Substitutions in a minibinder against a BRCT domain-containing protein

The target is a BRCT domain-containing protein from Neisseriaceae, possibly just one domain of it: MYIQFIYTNKEGITAEKNVRGISANETHLQAFDSKEKIVKTFILNSIQNSEITIQETGEIITVKNLDKYLPLFEPSYPKKNRHPDKLQICFTGFSKERRDYLEELANNIDMLWVTKQAGKNLKILVCGNNAGPKKIDQAIENKATIWNEGNFLEWIEKTIT

The starting minibinder has 63 residues: DFDEDEEYGKLIFNSNSDYARVLLYKDLGDGRYLVYFADYDKEDQIDDVYGSQEADSSDLELN

A model of the two together, with the target as the first chain:
Amino acid sequence: MYIQFIYTNKEGITAEKNVRGISANETHLQAFDSKEKIVKTFILNSIQNSEITIQETGEIITVKNLDKYLPLFEPSYPKKNRHPDKLQICFTGFSKERRDYLEELANNIDMLWVTKQAGKNLKILVCGNNAGPKKIDQAIENKATIWNEGNFLEWIEKTIT
Amino acid sequence: DFDEDEEYGKLIFNSNSDYARVLLYKDLGDGRYLVYFADYDKEDQIDDVYGSQEADSSDLELN
């Protein structure tokens, strides 16, 4: 579902916008430009007449009422799959190719949930040679287990046998 | 790669009571931004970062 609105940017340039994948808060609209394949943000108060047109139906909605329509839009970012019963594992300090390989191994283990960042709920941080000390210290503070690649590979071998 | 220790600008978009969608951005200088797509958990901690892009000031209206 696409929306259309007239927008004046901070440089004073007024243009028609046509975007999808709509999210909003009290001040901003976030949307996806499918031509440029980029997420953009817009200031709600800079939308002309506070009017937004649903392109497929021609229905005009106001910025004030936008929250009632948000559930009808596809999000501008991928659907998040949460796995609260799985062990969160993150890989840091590897080349892209090596990380992709290790993450694929972890993805084949049902009890593991691969995350891209070492958040508060991380259980295992697997560190390569280029792992930064700040990320390691944060993981330790959050009570994560610190492994090297060999620890992970040994654990995988024990788990799949 | 996302560095959790860096300070980022944030725009927070609530998606439900369990987590919020967050756009994180870092000014690279010359009007360019590095942007990360993230979620906060219900304790406002980063739970996951699931994408990134480069953008310019015409793509990101921040104020």
């Amino acid at each position: 579902m696409y929306i259309q609105f007239i927008y004046t940017n901070k440089e004073g340039i007024t243009a028609e916008k046509n975007v999808r994948g709509i999210s909003a808060n009290e001040t901003h609209l976030q949307a996806f430009d499918s031509k440029e394949k980029i997420v953009k943000t817009f200031i709600l108060n800079s939308i002309q007449n506070s009017e937004i047109t649903i392109q497929e139906t021609g229905e005009i909605i106001t910025v004030k009422n936008l929250d009632k329509y948000l559930p009808l839009f596809e999000p501008s970012y991928p659907k998040k799959n949460r796995h609260p019963d799985k062990l969160q594992i993150c890989f840091t300090g590897f080349s892209k190719e090596r990380r992709d390989y290790l993450e694929e191994l972890a993805n084949n283990i049902d009890m593991l949930w691969v995350t891209k960042q070492a958040g508060k709920n991380l259980k295992i941080l697997v560190c390569g040679n280029n792992a930064g000390p700040k990320k390691i210290d944060q993981a330790i503070e959050n009570k994560a287990t610190i492994w090297n690649e060999g620890n992970f590979l040994e654990w995988i071998e024990k788990t799949i046998t | 790669d996302f560095d959790e220790d860096e300070e980022y600008g944030k725009l927070i978009f609530n998606s439900n009571s369990d987590y919020a969608r967050v756009l994180l951005y870092k000014d690279l200088g010359d009007g360019r931004y590095l942007v990360y797509f993230a979620d906060y958990d219900k304790e406002d901690q980063i739970d996951d970062v699931y994408g990134s892009q480069e953008a310019d000031s015409s793509d990101l209206e921040l104020n």

All structures and outcomes here are computed predictions, and none has been measured.

The first mutant changes the binder's E to W at position 43 and L to Y at position 60. In the starting design, our reference, E43 forms a salt bridge with target K120, and L60 grazes target V39 and T41. What does this do to predicted binding? It weakens it. The binder shifts, W43 rests against K120, and Y60 hydrogen-bonds to the V39 backbone. That bond may not repay the lost charge pair.

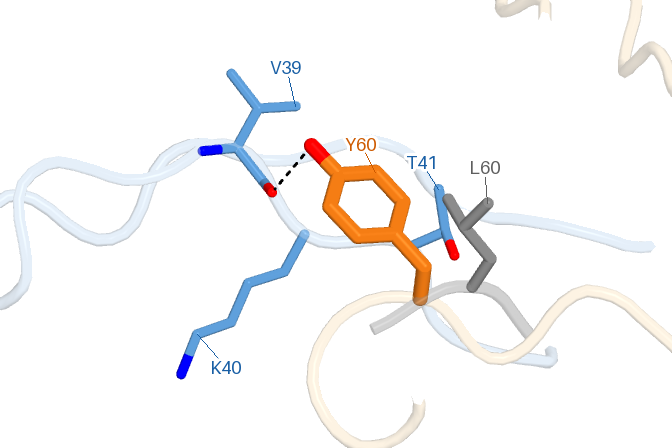
L to Y at position 60, with the old side chain gray, the new one orange, and target V39, K40 and T41 blue. Each close-up shows one of several predicted models, with close polar atoms joined by dashes; a bond that most other predictions lack is treated as absent in the text.

Next come R to Y at position 21, V to T at 49 and L to T at 60. Binder R21 hydrogen-bonds to target Y77, while the others make only glancing contact. If we can afford only improvements, does this mutant qualify? It doesn't; predicted binding falls sharply. The pose moves, Y21 meets target P75 instead, and binder D59 loses its backbone bond to target T41, suggesting damage beyond the substituted sites.

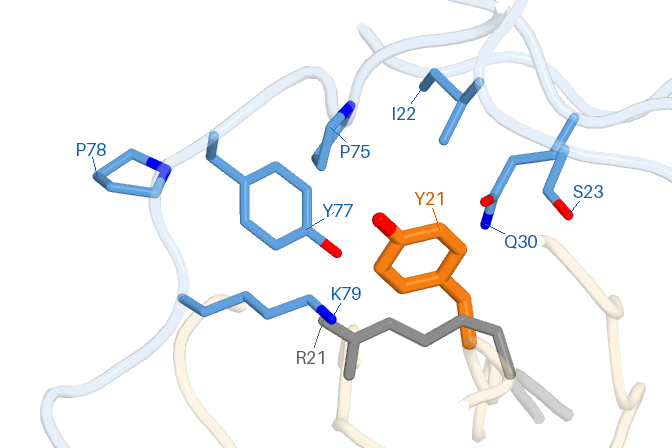
R to Y at position 21, near target P75 and Y77.

Take L to T at position 11, L to N at 23 and D to G at 59. Binder L11 lies against target H28 and T41, L23 skims the surface nearby, and D59 pairs with target K40 and the T41 backbone. Keep or toss? Toss; predicted binding is far worse. No reliable pose emerges, so we can only suspect that the lost hydrophobic surface, the lost charge or glycine's flexibility is responsible.

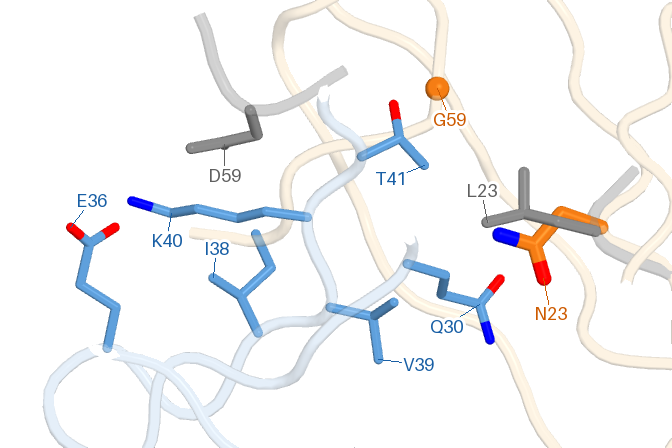
D to G at position 59 and L to N at 23, laid onto the reference pose near target Q30, K40 and T41.

Now try L to E at position 11 and L to D at 23, the same leucines near target T41. Is the mutant predicted to be stronger or weaker? Much weaker. It cannot be placed with confidence, plausibly because partly burying carboxylates strips them of water without supplying a positive partner.

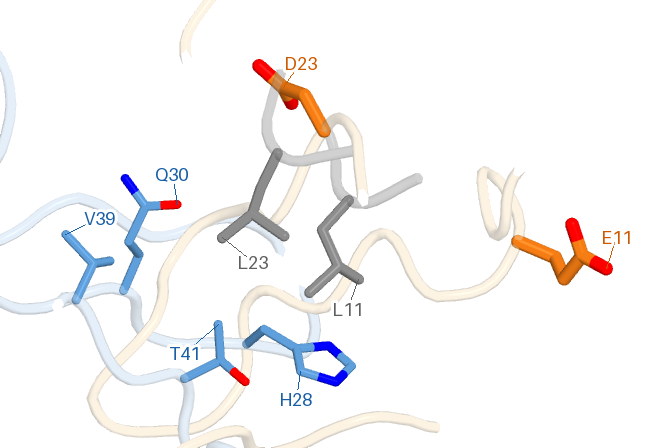
L to E at position 11 and L to D at 23, laid onto the reference pose near target H28, Q30 and T41.

Consider Y to E at position 19, R to L at 21 and Q to L at 53. The old residues touch target R82, Y77 and V39 respectively, the latter two with hydrogen bonds. How would you sum up the effect? Greatly reduced predicted binding. Leucine side chains cannot make those bonds, but with no dependable pose the cause stays uncertain.

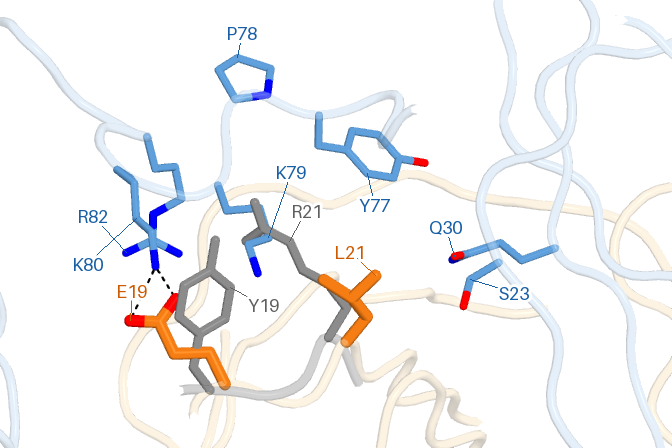
R to L at position 21 and Y to E at 19, near target Y77 and R82.

What do D to R at position 59 and L to K at 60 do, replacing residues beside target K40 and T41? They weaken predicted binding severely and leave no convincing pose. Positive side chains now stand where an acid paired with K40, so repulsion is a likely contributor.

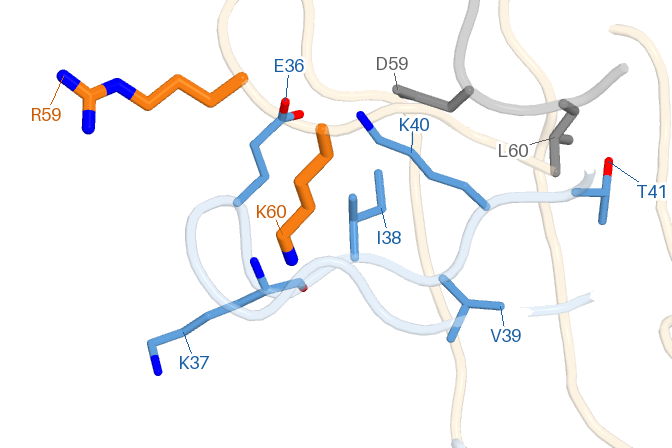
D to R at position 59 and L to K at 60, laid onto the reference pose near target E36, K40 and T41.

Here we have Q to F at position 45, L to H at 60 and E to I at 61. Binder Q45 leans on target K120, L60 brushes target T41, and E61 hydrogen-bonds to target Y7 and the K10 backbone. Does this earn a place? No; predicted binding drops steeply. The pose is unresolved, though isoleucine's inability to replace those side-chain bonds may matter.

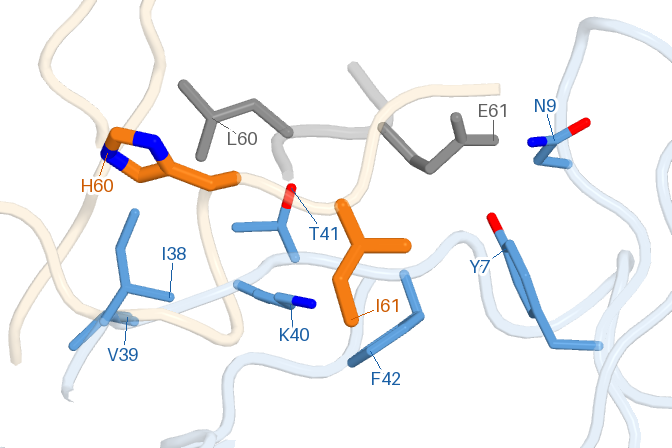
E to I at position 61 and L to H at 60, laid onto the reference pose near target Y7, N9 and T41.

Try D to E at position 44, a loop site without a steady partner, and D to L at 47, a strand site salt-bridged to target K80 and R82. Keep or toss? Keep; predicted binding improves, and this becomes the reference. Binder E44 hydrogen-bonds to target Q88, N121 and the K120 backbone and touches W113, while binder L47 bonds through its backbone to target Q117. Glutamate's extra reach may help, although the substitutions are not separated.

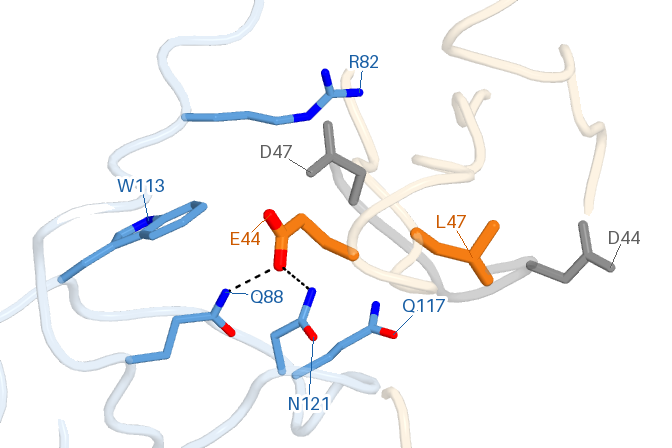
D to E at position 44 and D to L at 47 near target Q88, W113, Q117 and N121, with the old binder laid onto the new pose.

Now take E to G at position 4 and L to W at 60. Binder E4 pairs with target R99 and K135, and L60 sits on target T41. Stronger or weaker? Weaker, by prediction. G4 offers only a backbone bond to K135, and W60 still meets T41 while binder L11 loses it. Lost salt bridges or crowding by tryptophan could each contribute.

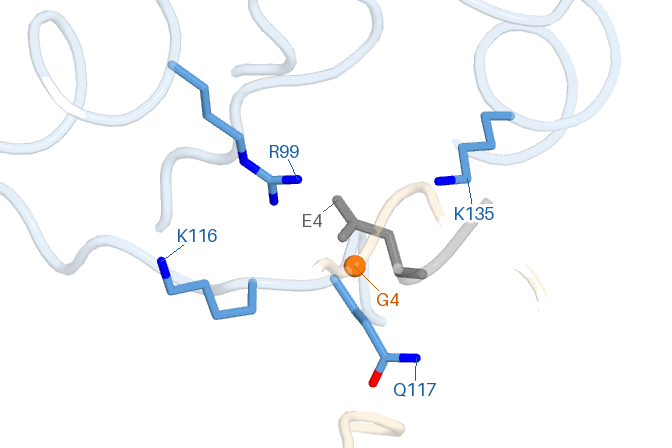
E to G at position 4, near target R99 and K135.

What is the net effect of R to V at position 21, which rests on target Y77, with E to S at 61, which bonds to target Y7, K10, H28 and T41? Predicted binding is about the same, so the reference stays. Binder V21 makes little contact, but S61 retains the bonds to Y7, H28 and T41. A small hydroxyl can apparently do much of glutamate's job, and arginine seems dispensable here.

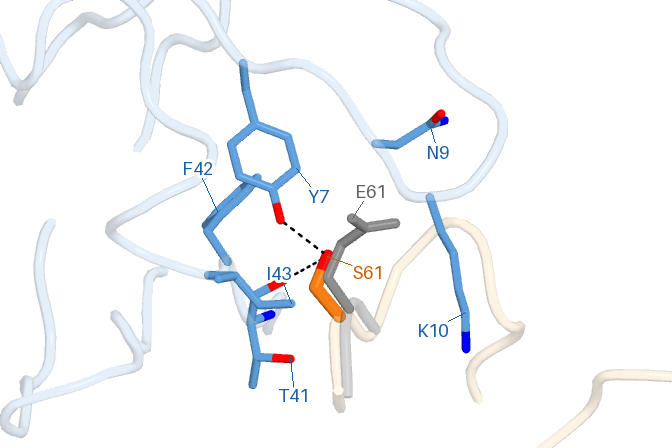
E to S at position 61, near target Y7, K10 and T41.

Next are F to E at position 13 and I to Q at 46. Binder F13 covers target S23, A24, N25, H28 and Q30, and I46 touches target Q117. What happens to predicted binding? It weakens greatly. E13 scarcely reaches its patch, although Q46 gains a hydrogen bond to target Q88. Nonpolar packing at one or both sites is probably worth more than that bond.

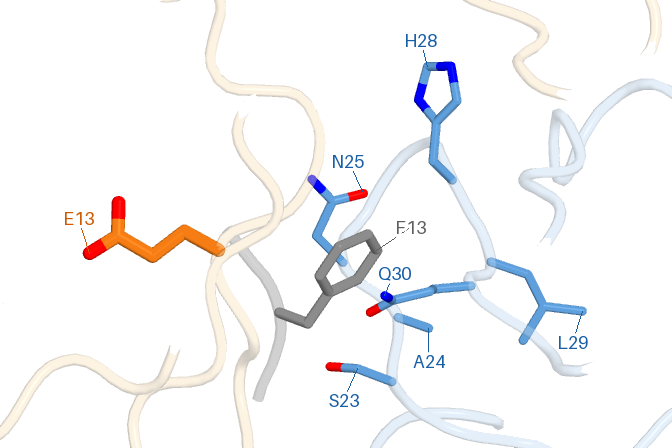
F to E at position 13, near target A24, N25 and H28.

Consider F to L at position 37 and D to Y at 39, strand residues touching target V39 and Y77 respectively. Does this qualify as an improvement? It doesn't; predicted binding is essentially flat. Binder L37 keeps its partner, suggesting that a ring is unnecessary, and binder Y39 adds contact with target P78 to no evident benefit.

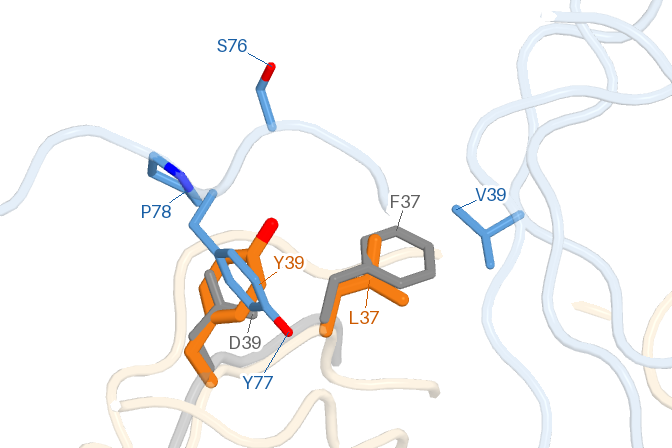
D to Y at position 39 and F to L at 37, near target V39, Y77 and P78.

Take E to P at position 4, V to Q at 35 and I to L at 46. Binder E4 pairs with target R99 and K135, V35 has no lasting contact, and I46 meets target Q117. Keep or toss? Keep; predicted binding improves, giving a new reference. Binder L46 spreads over target W113, T115, Q117 and G119, P4 lies against target R99 and K116, and Q35 just grazes target V39. Binder D5 also gains hydrogen bonds to target T92 and G93. Leucine's shape may fit better, and proline may steady the loop.

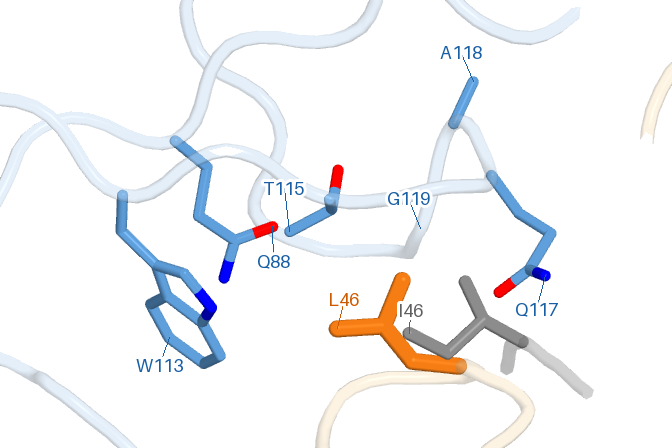
I to L at position 46, near target W113, T115 and Q117.

Now try L to F at position 60, on target T41, and E to L at 61, bonded to target Y7, K10, H28 and T41. Is this a stronger binder or a weaker one? A weaker one, as computed. Binder F60 stays on T41 and adds a backbone bond to H28, but L61 has only a backbone bond to K10. Losing the polar network is the likely cost.

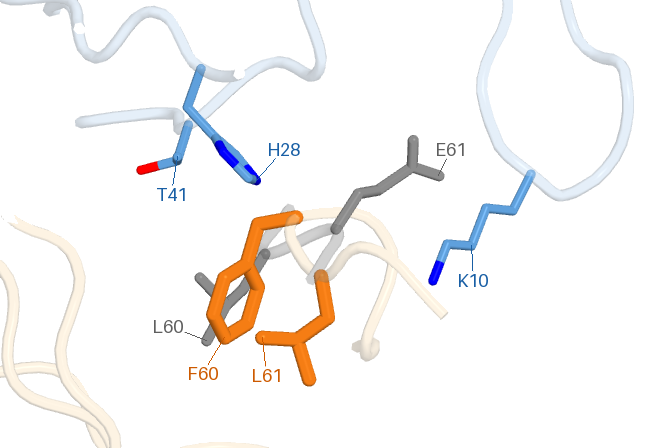
E to L at position 61 and L to F at 60 near target K10, H28 and T41, with the old binder laid onto the new pose.

What follows from I to H at position 12, whose backbone bonds to target N25, and F to M at 37, which lies on target V39? Essentially unaltered predicted binding, and the reference stands. Both contacts survive, presumably because one depends on the backbone and the other accepts various nonpolar side chains.

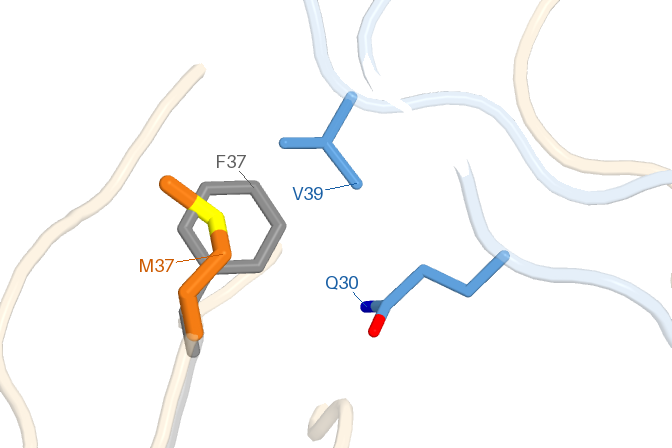
F to M at position 37, near target Q30 and V39.

Next come E to L at position 43 and D to Q at 59, replacing acids now paired with target R82 and K40 respectively. What does this do to predicted binding? It weakens it drastically, with no trustworthy pose. Neither replacement can form a salt bridge, which may explain the loss.

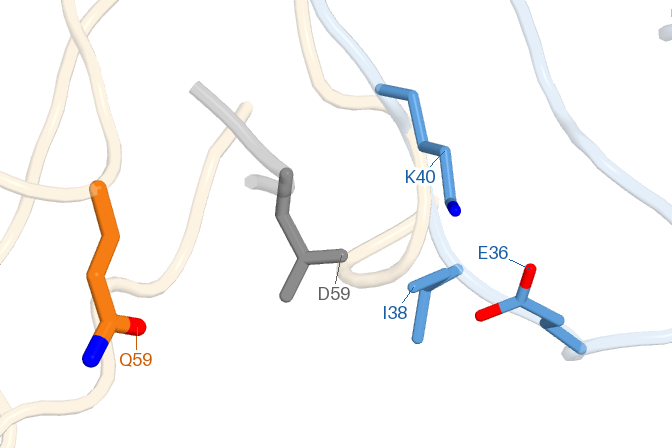
D to Q at position 59, laid onto the reference pose near target E36, I38 and K40.

Consider F to V at position 13, on the target patch around A24 and H28, and A to P at 20, which has no steady contact. Does this make the cut? It does; predicted binding rises, and the mutant becomes the reference. Binder V13 touches target S23 and Q30 and gains a backbone bond with A24, while binder N14 now bonds to target E74. A smaller nonpolar side chain may let the loop draw closer. Binder P20 still lacks a partner, so any help from it is probably indirect.

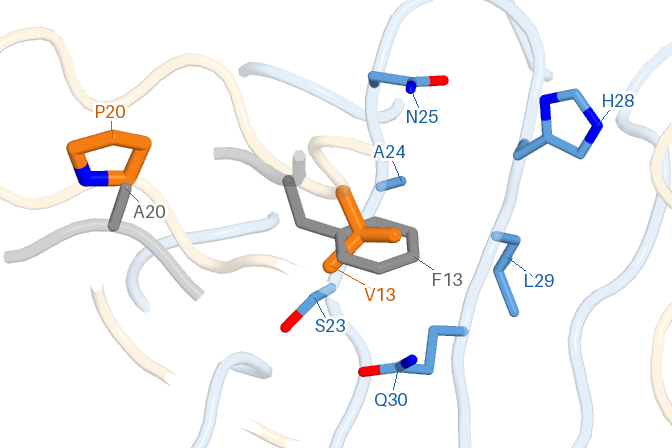
F to V at position 13 and A to P at 20, with target S23, A24 and Q30.

Try D to Q at position 48, salt-bridged to target R82, and E to K at 61, bonded to target Y7 and K10. Keep or toss? Toss; predicted binding is far worse. Binder Q48 only skims the surface, and K61 retains just its packing against target I43. Removing acids beside positive target residues, and reversing one charge, probably costs both attraction and hydrogen bonds.

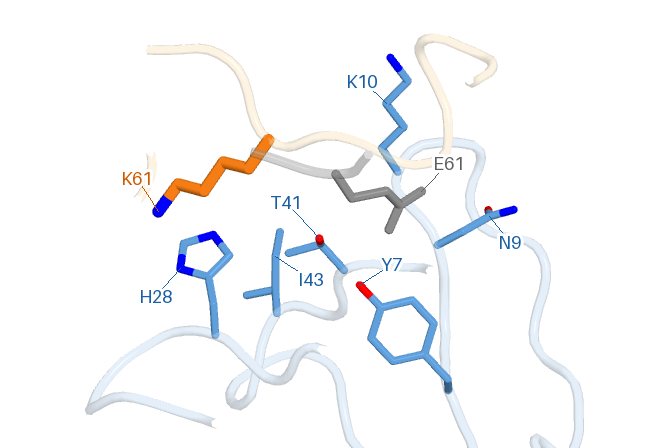
E to K at position 61, near target Y7, K10 and I43.

Take D to Y at position 39, E to D at 44 and D to T at 59. Binder D39 brushes target Y77, E44 bonds to target K120 and N121, and D59 pairs with target K40. Stronger or weaker? Predicted to be much weaker. Y39 settles on Y77, but D44 has no steady contact, and T59 loses the salt bridge while keeping its backbone bond to target T41. Since Y39 was tolerated earlier, suspicion falls on the other two.

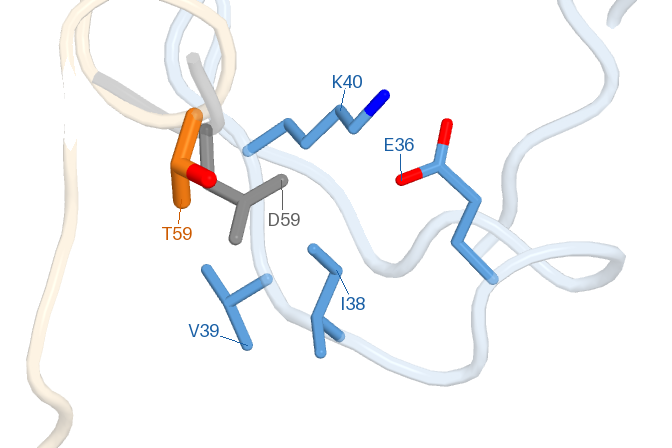
D to T at position 59, near target I38 and K40.

The best design, predicted to bind far better than the start, carries E to P at position 4, F to V at 13, A to P at 20, V to Q at 35, D to E at 44, I to L at 46 and D to L at 47: DFDPDEEYGKLIVNSNSDYPRVLLYKDLGDGRYLQYFADYDKEEQLLDVYGSQEADSSDLELN

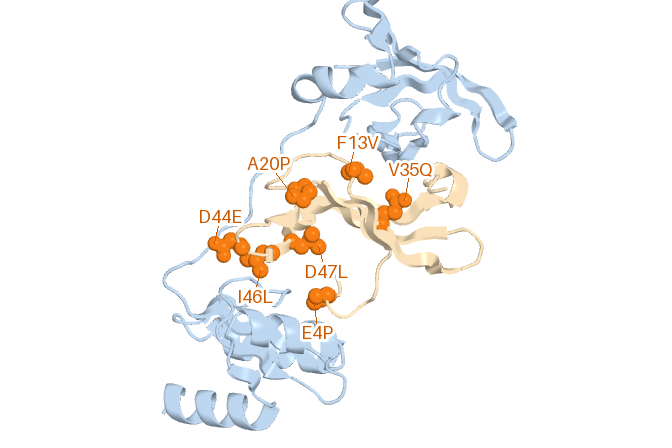
The final complex, with the target pale blue, the binder pale orange and side chains that differ from the start as orange spheres.

So what does this target want? Every mutant combines substitutions, so each preference is an inference. The predictions favor binder acids facing the target's positive residues: D59 at target K40, D48 at target R82, and D1, D3 and D5 around target K96, R99 and K135. They favor glutamate's reach at binder position 44, toward target N121, and glutamate or serine at 61 to hydrogen-bond with target Y7.

They also favor modest nonpolar side chains on the binder: L11 against target H28, V13 against target S23 and Q30, L46 against target W113 and T115, and L60 against target T41. Binder position 37 accepts phenylalanine, leucine or methionine, and proline appears to suit the loops at 4 and 20. The predictions argue against removing the binder's acid at 59, shortening 44, making 11, 13 or 46 polar, enlarging 60, or putting a hydrophobic or positive side chain at 61.